Target, the chemotaxis protein CheW from a Clostridiaceae bacterium: MSRYFKDDAGELAKKEEEIINTSYLLFTVSDKILALPIINVNVIIQRPELVTIPDMPPYISGLTNYLSRIYPVMDTRKRFNMSKVEYGERTPVILITSDENLNMGIIVDDIVDIKTVDDNKILDVPEEKTGFFNRFVKGFFHIENDNLAYIIDCDALFVTEKEYIMEINELEPESVNGGKSDVEEVKQ

Starting binder, a 67-residue miniprotein: KKTIRLFPPPEEVLKLAEEKGKNMKVDEDDDGDNFLTPELDDDDDDDDDFLEFISLWIRAWRAERRQ

Predicted starting complex, target first:
Amino acid sequence: MSRYFKDDAGELAKKEEEIINTSYLLFTVSDKILALPIINVNVIIQRPELVTIPDMPPYISGLTNYLSRIYPVMDTRKRFNMSKVEYGERTPVILITSDENLNMGIIVDDIVDIKTVDDNKILDVPEEKTGFFNRFVKGFFHIENDNLAYIIDCDALFVTEKEYIMEINELEPESVNGGKSDVEEVKQ
Amino acid sequence: KKTIRLFPPPEEVLKLAEEKGKNMKVDEDDDGDNFLTPELDDDDDDDDDFLEFISLWIRAWRAERRQ
């Protein structure tokens, strides 16, 4: 549990670490406001060019190259079994690294806010709450106007495709002398 | 050190960052694309600026989508 103050002299370095661990990027998918810890967020971009390959899982829209790494990009509405929409050129994509070090992009409807939230305000989803969406939620907190933000478990998003994602992430070549054949030019 | 890279860099966000006198970095990636890259660093007072830069970017982003 992170502390955000300050009654303790000499904890300024821990203050910065606590901000990282208690700040969340808020975004929307359909009618829900979702949250990711900023420690998992690496890049927010407009919809990148995607390359499709055979036999992708149905909720993976394609692959993108970003900074010499290959990211599978998930259609988050499809992952949650929600209604489909037409995405535009300004549709946001969030590139994330999960707690288990899987790299993926997610397509979301809109970016809403960034907030710091005290750990004692994060609520657990009740065990009796059912539904497919709740399988991806590790907690929630209150925001303005009686709305809730649902904290997404990145590893739950990826659990059925973990080995696929690992294989895709391994496609990015390292700059290594002996293994130069693994170096591929990867577009932004 | 935590960074979040924000693309594209809207002209309004660059102007607001200059007007506020904040440390808003514009980085180039290997392909020459410019990103806004606020950074949370243990060594200075800019941790409030990190979240503020991201918040400014989000507000500009949302304003453009509504127009």

The site had two main parts. The binder's first strand ran alongside the target strand bearing Asn42 to Gln46, pairing with it through backbone hydrogen bonds. The binder's second helix lay across target Asp109 to Ile114, combining hydrophobic packing with salt bridges to Asp110. Nearby, a target helix presented Glu16, Ile19 and Ile20. All structures and binding outcomes described here were predicted by computer, not measured.

## Variant 1: position 2

The starting design served as the first lead, and its lysine 2 was changed to histidine. This first-strand lysine had packed against target Ile20 and Ile39 and hydrogen-bonded to the backbone of Ile38, Ile39 and Val41. Computed binding went down. The variant could not be placed reliably on the target. Histidine may have been a poorer match for those backbone groups in this design.

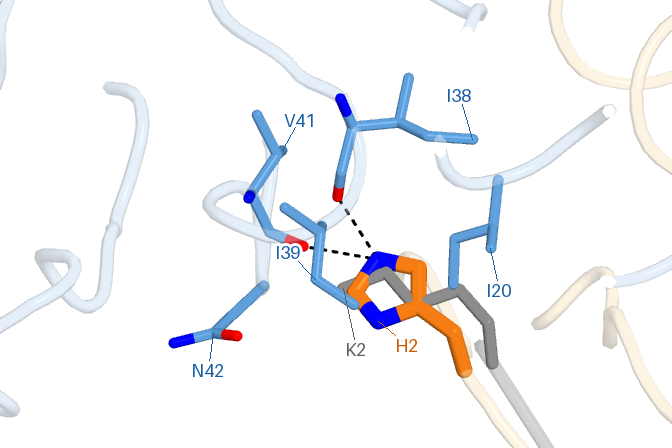
Lysine 2 to histidine near target Ile20, Ile38, Ile39, Val41 and Asn42, with the old side chain gray, the new one orange and target residues blue. In every panel, a dashed line is a polar contact in that particular model; a bond that most other predictions lack is treated as absent in the text.

## Variant 2: positions 2 and 63

Lysine 2 to histidine was paired with alanine 63 to lysine, at a second-helix position with no lasting target contact. Predicted affinity was much lower, and the binding mode was uncertain. The drop exceeded that for histidine alone, suggesting an added cost from Lys63 that the contacts did not explain.

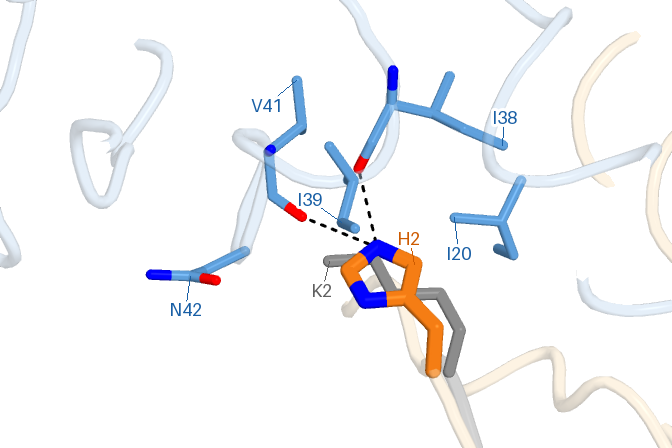
Lysine 2 to histidine, with target Ile20, Ile38, Ile39, Val41 and Asn42.

## Variant 3: position 64

Glutamate 64, which only grazed target Arg90 from the end of the second helix, was changed to aspartate. Computed binding was essentially unchanged, and the mutation was not kept. Asp64 hydrogen-bonded to Arg90 through the backbone, an interaction that probably depended little on side-chain length.

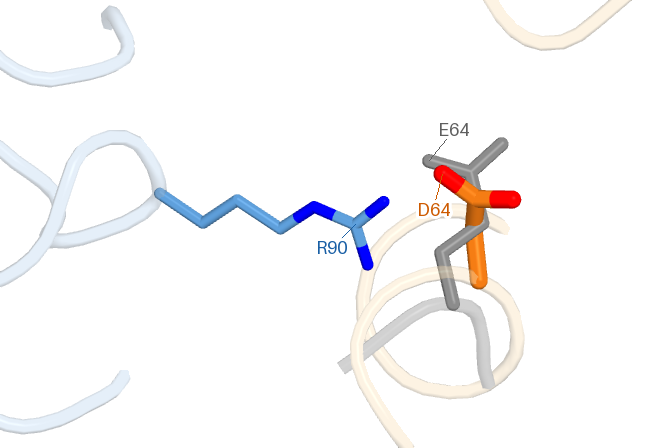
Glutamate 64 to aspartate, beside target Arg90.

## Variant 4: position 50

Phenylalanine 50 to isoleucine replaced a second-helix ring that rested on target Ile38. The variant was expected to be a much weaker binder, and no dependable complex emerged. Isoleucine is also hydrophobic, but it is smaller and branches close to the backbone, so it may have failed to fill the same space.

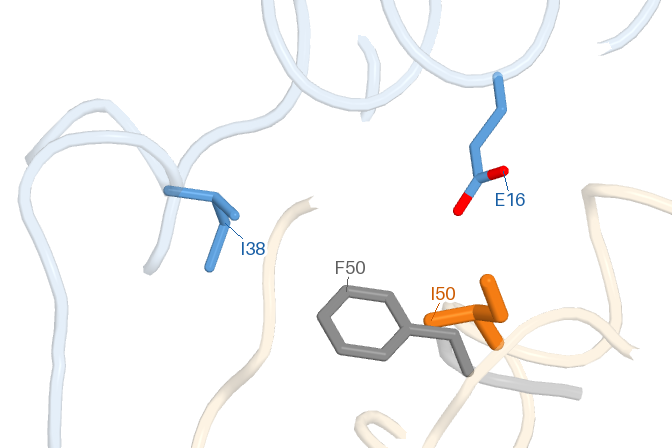
Phenylalanine 50 to isoleucine, with target Glu16 and Ile38.

## Variant 5: positions 6 and 55

Leucine 6 to tyrosine was combined with serine 55 to valine. The first-strand leucine had packed on target Ile44, while the helical serine only brushed Ile114. Computed binding fell sharply, leaving the binder's position unresolved. Tyrosine could have crowded the paired strands, and valine is poorly suited to helices, but their effects could not be separated.

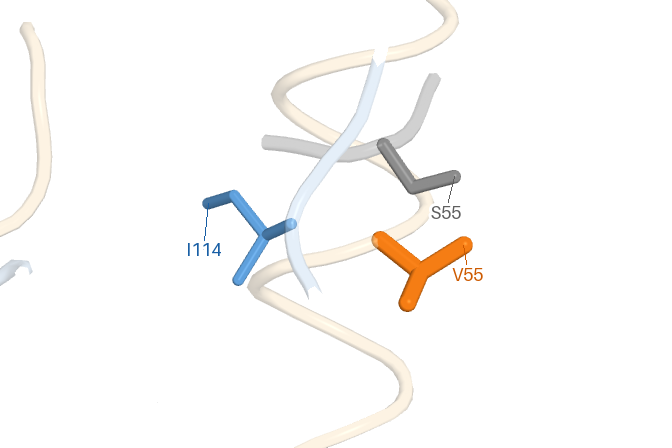
Serine 55 to valine, beside target Ile114.

## Variant 6: position 8

Proline 8, which lay against target Gln46 just beyond the first strand, was changed to asparagine. Predicted affinity was higher, and this variant became the current lead. Asn8 made no persistent target contact, but binder Phe7 now packed on Gln46, and binder Asp47 formed a salt bridge with target Lys15. The benefit was probably indirect: removing proline's rigid ring may have let the strand settle differently.

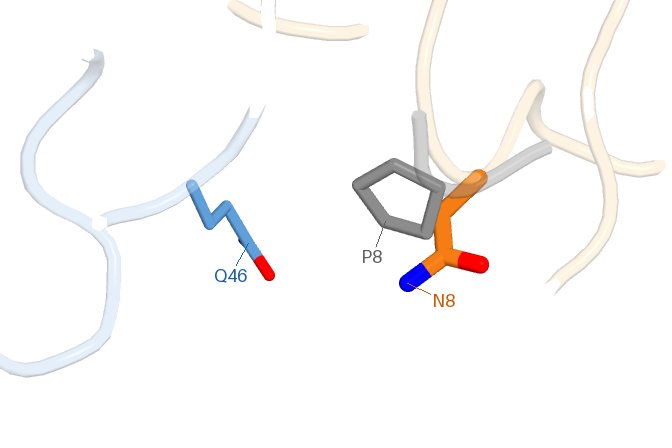
Proline 8 to asparagine, beside target Gln46.

## Variant 7: position 58

Isoleucine 58 to methionine altered the middle of the second helix, where the isoleucine sat against target Ile111, Val112, Asp113 and Ile114. Computed binding dropped steeply, with no trustworthy placement of the binder. This patch seemed to suit a compact, branched side chain better than a long, flexible one.

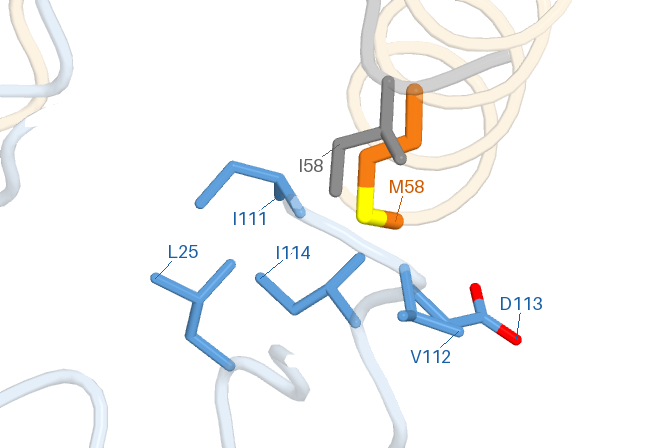
Isoleucine 58 to methionine, with the variant overlaid on the earlier design's pose near target Leu25 and Ile111 to Ile114.

## Variant 8: positions 8 and 65

Asparagine 8, which had no regular target partner, was changed to threonine, and arginine 65 to histidine. The arginine had formed a salt bridge with target Asp110 and hydrogen bonds to the backbone of Arg90 and Asp109. Predicted affinity was far lower, and the complex was poorly defined. Short and mostly uncharged, histidine was unlikely to reproduce that network, although Thr8 may also have contributed.

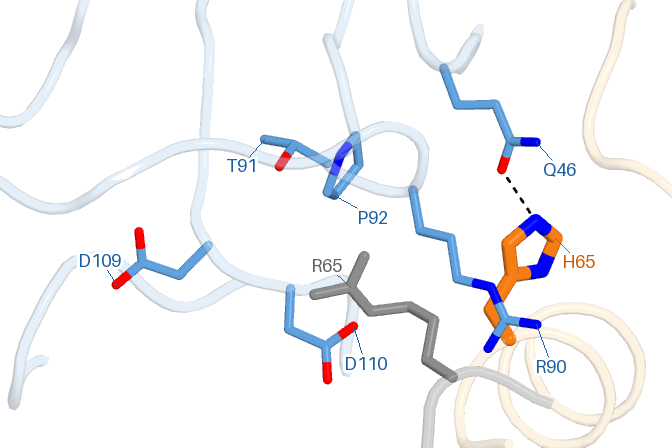
Arginine 65 to histidine, with target Gln46, Arg90, Thr91, Pro92, Asp109 and Asp110.

## Variant 9: positions 25 and 47

Lysine 25 to phenylalanine was made together with aspartate 47 to leucine. The lysine, in the second strand, had no stable target contact, whereas the second-helix aspartate formed the salt bridge with target Lys15. This variant was expected to be a much stronger binder and became the current lead.

Leu47 packed on target Glu16, Ile19 and Ile20, while Phe25 stayed out of the interface. Elsewhere, binder Phe50 gained contact with Ile20 and Lys2 hydrogen-bonded to Asn42, although Lys2 lost contact with Ile20, Phe35 with Tyr66, and Leu40 with Glu16. Leucine plausibly suited the two isoleucines and avoided placing a negative charge near Glu16. Neither mutation was tested alone, however, and Phe25 could have acted through the binder's fold.

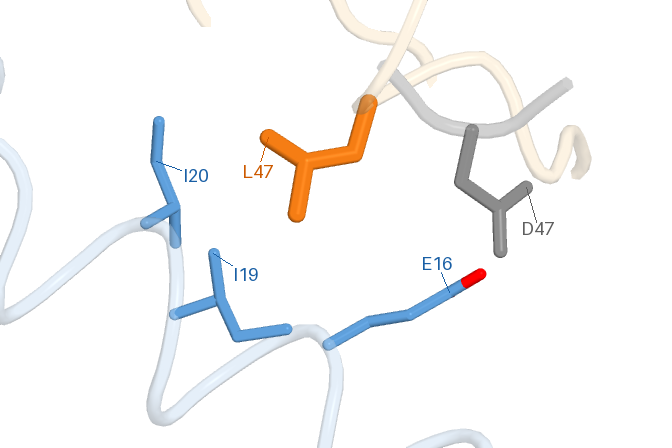
Aspartate 47 to leucine, with the old binder overlaid on the new pose near target Glu16, Ile19 and Ile20.

## Variant 10: position 35

Phenylalanine 35, a third-strand residue touching target Ile45, was changed to isoleucine. Computed binding went down. Ile35 made no consistent target contact, probably because it lacked the ring's reach. Binder Arg5 and Phe7 gained packing around target Tyr66, but Phe7 lost Gln46 and Leu47 lost Glu16.

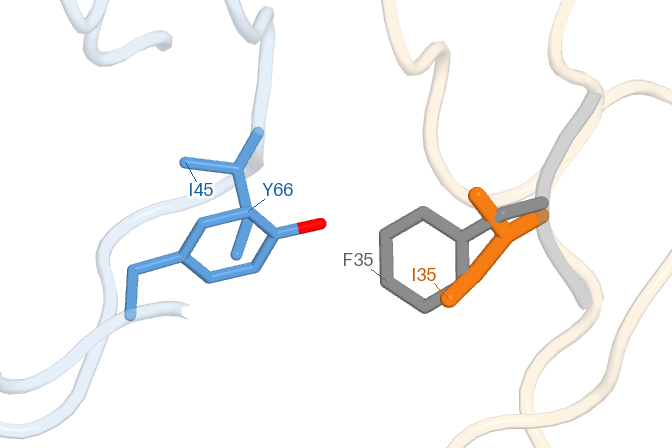
Phenylalanine 35 to isoleucine, with target Ile45 and Tyr66.

## Variant 11: position 55

Serine 55, in marginal contact with target Ile114, was changed to lysine. Predicted affinity was lower, even though Lys55 now packed on Ile114. The contacts offered no clear explanation, though a larger side chain may have been awkward to accommodate here.

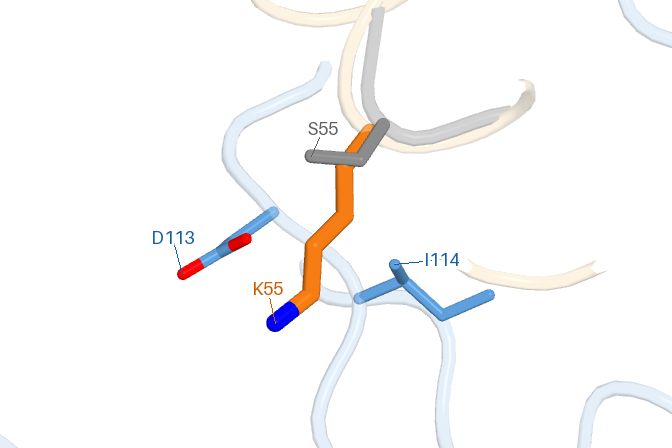
Serine 55 to lysine, with target Asp113 and Ile114.

## Variant 12: position 42

Aspartate 42 to proline changed a binder loop residue that had no steady hold on the target in the current lead. Computed binding stayed about level, so the lead was retained. Pro42 touched target Ala13 while binder Leu47 lost contact with Ile20, and the two changes may have offset each other.

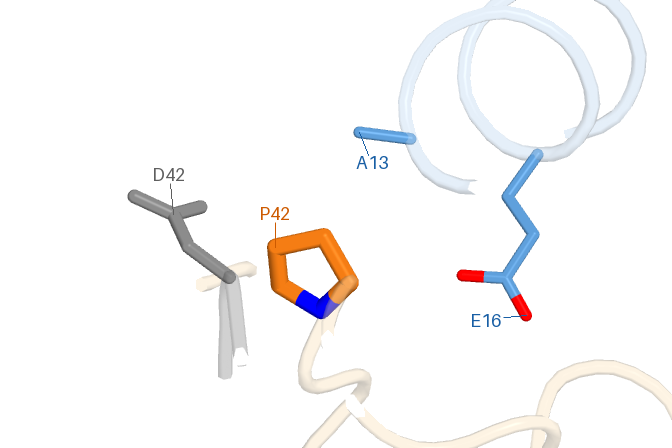
Aspartate 42 to proline, with target Ala13 and Glu16.

## Variant 13: position 48

Aspartate 48, a second-helix residue without a lasting target partner, was changed to glutamate. Predicted affinity hardly moved, and the mutation was set aside. Glu48 kept the same charge and also stayed clear of the target, which likely explained the tolerance, although binder Phe35 lost its contact with Ile45.

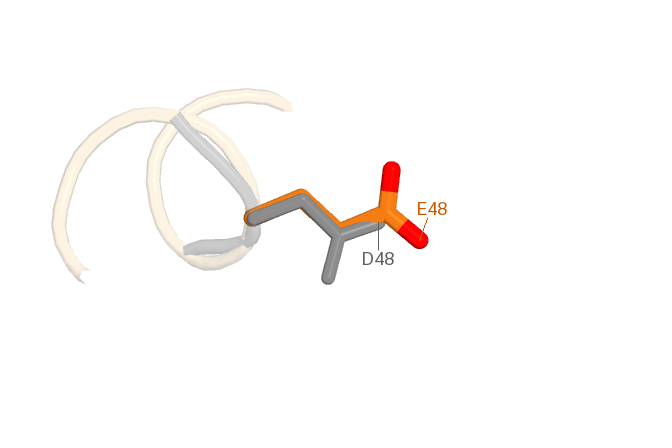
Aspartate 48 to glutamate, with no target residue near enough to draw.

## Variant 14: positions 2 and 45

Lysine 2 to histidine was combined with aspartate 45 to proline. In the current lead, the lysine packed on target Ile39 and hydrogen-bonded to Asn42 and the backbone of Ile38, Ile39 and Val41. The loop aspartate lay near the like charge of target Glu16. The variant was expected to be a weaker binder.

His2 gained packing on Ile20 but lost the hydrogen bonds to Ile39 and Asn42. Pro45 packed on Glu16, while binder Leu47 lost that contact and Phe35 lost Ile45. These rearrangements may have outweighed any relief of charge repulsion.

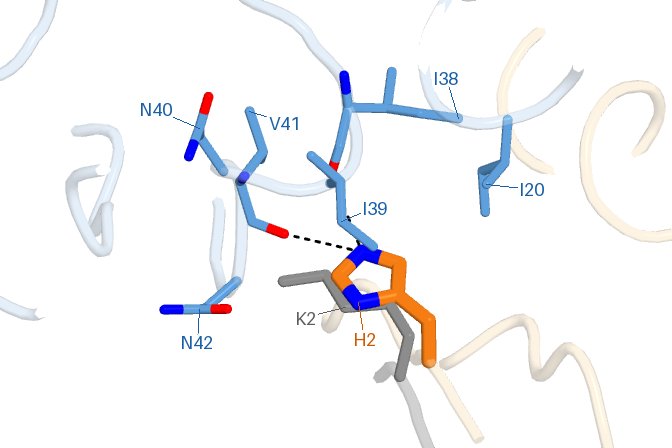
Lysine 2 to histidine, with target Ile20 and Ile38 to Asn42.

## Variant 15: positions 5 and 65

Arginine 5 was changed to glutamine and arginine 65 to serine. Arg5 had paired with the backbone of target Asn42 and Ile44, packed on Val43 and Leu67, and hydrogen-bonded to Tyr66. Arg65 had engaged Arg90, Asp109 and Asp110. Computed binding declined.

Gln5 preserved its contacts except for Leu67, and binder Phe35 regained Tyr66. Ser65 hydrogen-bonded to Arg90 but reached neither aspartate. The lost salt bridge was a plausible cause, though both shortened side chains could have mattered.

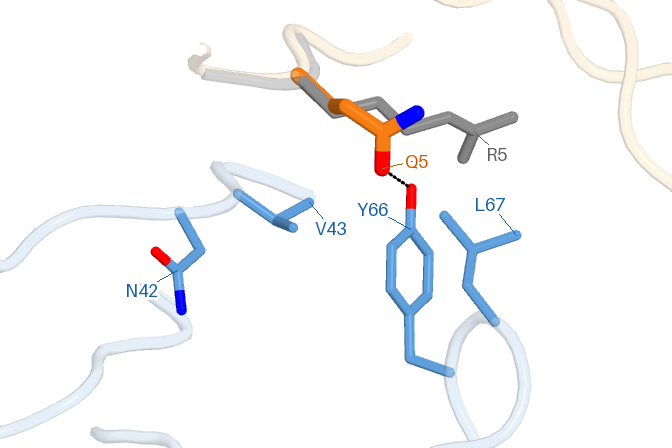
Arginine 5 to glutamine, with target Asn42, Val43, Tyr66 and Leu67.

## Variant 16: positions 7 and 35

Phenylalanine 7 to alanine was paired with phenylalanine 35 to tyrosine. Both rings had packed on target Ile45, and Phe7 also touched Gln46 and paired with the backbone of Ile44. Predicted affinity was lower. Ala7 kept the backbone bond and Ile45 but lost Gln46, while Tyr35 only skimmed Ile45 and Tyr66. Thinner hydrophobic cover over this strand was a likely cause, with neither mutation singled out.

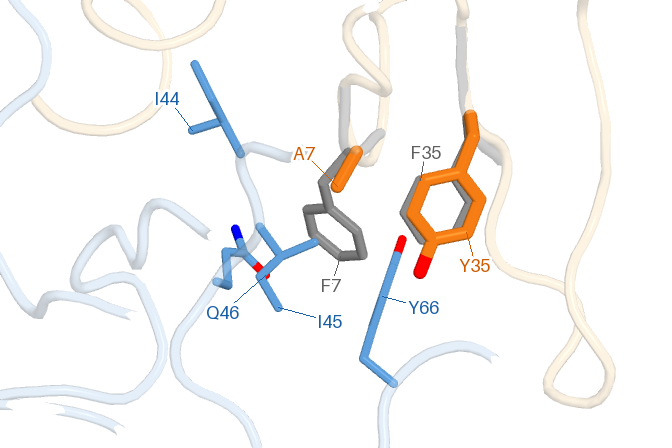
Phenylalanine 7 to alanine and phenylalanine 35 to tyrosine, with target Ile44, Ile45, Gln46 and Tyr66.

## Variant 17: positions 61 and 67

Tryptophan 61 was changed to leucine and glutamine 67 to tryptophan. Trp61 had rested on target Pro92 and Ile111 from the second helix, while the terminal glutamine made no sustained contact. Computed binding went down greatly, and no reliable arrangement was found. Leucine may have left a gap where the broad ring had been, though an effect of Trp67 could not be excluded.

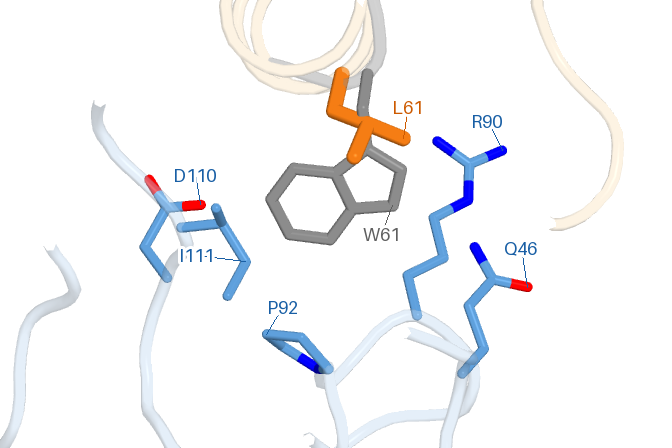
Tryptophan 61 to leucine, with the variant overlaid on the earlier design's pose near target Gln46, Arg90, Pro92, Asp110 and Ile111.

## Variant 18: position 2

Lysine 2 to histidine was made alone in the current lead, where the lysine engaged target Ile38, Ile39, Val41 and Asn42. Predicted affinity was about the same, and lysine was retained. His2 still packed on Ile39 and hydrogen-bonded to the backbone of Ile38 and Val41.

The same mutation had lowered computed binding in the starting design, so the interface may have become less dependent on this position. The result also pointed to Pro45, alone or together with His2, as the source of the decline in variant 14.

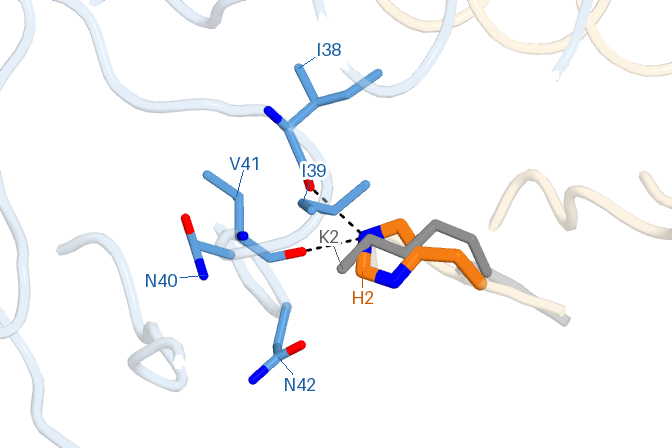
Lysine 2 to histidine, with target Ile38 to Asn42.

## What the predictions favored

The best design was variant 9: KKTIRLFNPPEEVLKLAEEKGKNMFVDEDDDGDNFLTPELDDDDDDLDDFLEFISLWIRAWRAERRQ

It carried proline 8 to asparagine, lysine 25 to phenylalanine and aspartate 47 to leucine. Its interface was modelled with confidence, and its predicted affinity was far higher than that of the starting design.

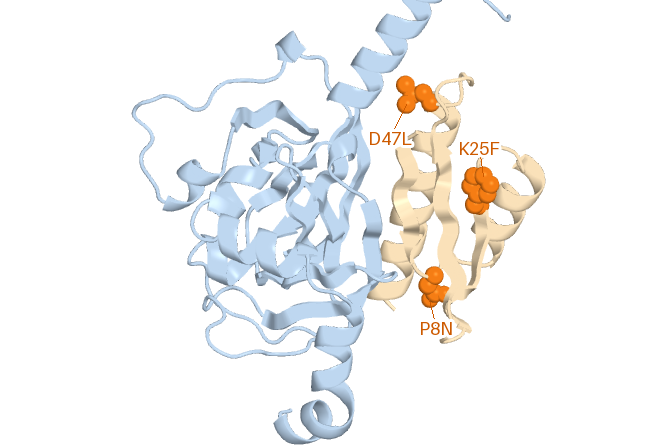
The final complex, with the target pale blue, the binder pale orange and the side chains that differ from the start as orange spheres.

The predictions favored a binder strand paired with target Asn42 and Ile44, with asparagine rather than proline just beyond it at position 8. Binder Ile4, Leu6, Phe7 and Phe35 supplied hydrophobic cover along target Val41 to Ile45. Position 2 needed to meet the target backbone around Ile38 to Val41, and lysine did so more dependably than histidine.

On the binder's second helix, shape appeared to matter as much as hydrophobicity. The favored residues were phenylalanine at 50, near target Ile20, and isoleucine at 58, against Ile111 to Ile114, with Leu51 and Ile54 also covering Ile114. Paired mutations gave more tentative support to leucine at 47 against Ile19 and Ile20, tryptophan at 61 against Pro92, and arginine at 65, which joined Arg62 in binding Asp110.

Changes to avoid included isoleucine in place of Phe35 or Phe50, methionine at 58 and lysine at 55, and probably proline at 45 and lysine at 63. Conservative acidic swaps at 48 and 64 made little difference, and a new contact did not by itself raise predicted affinity.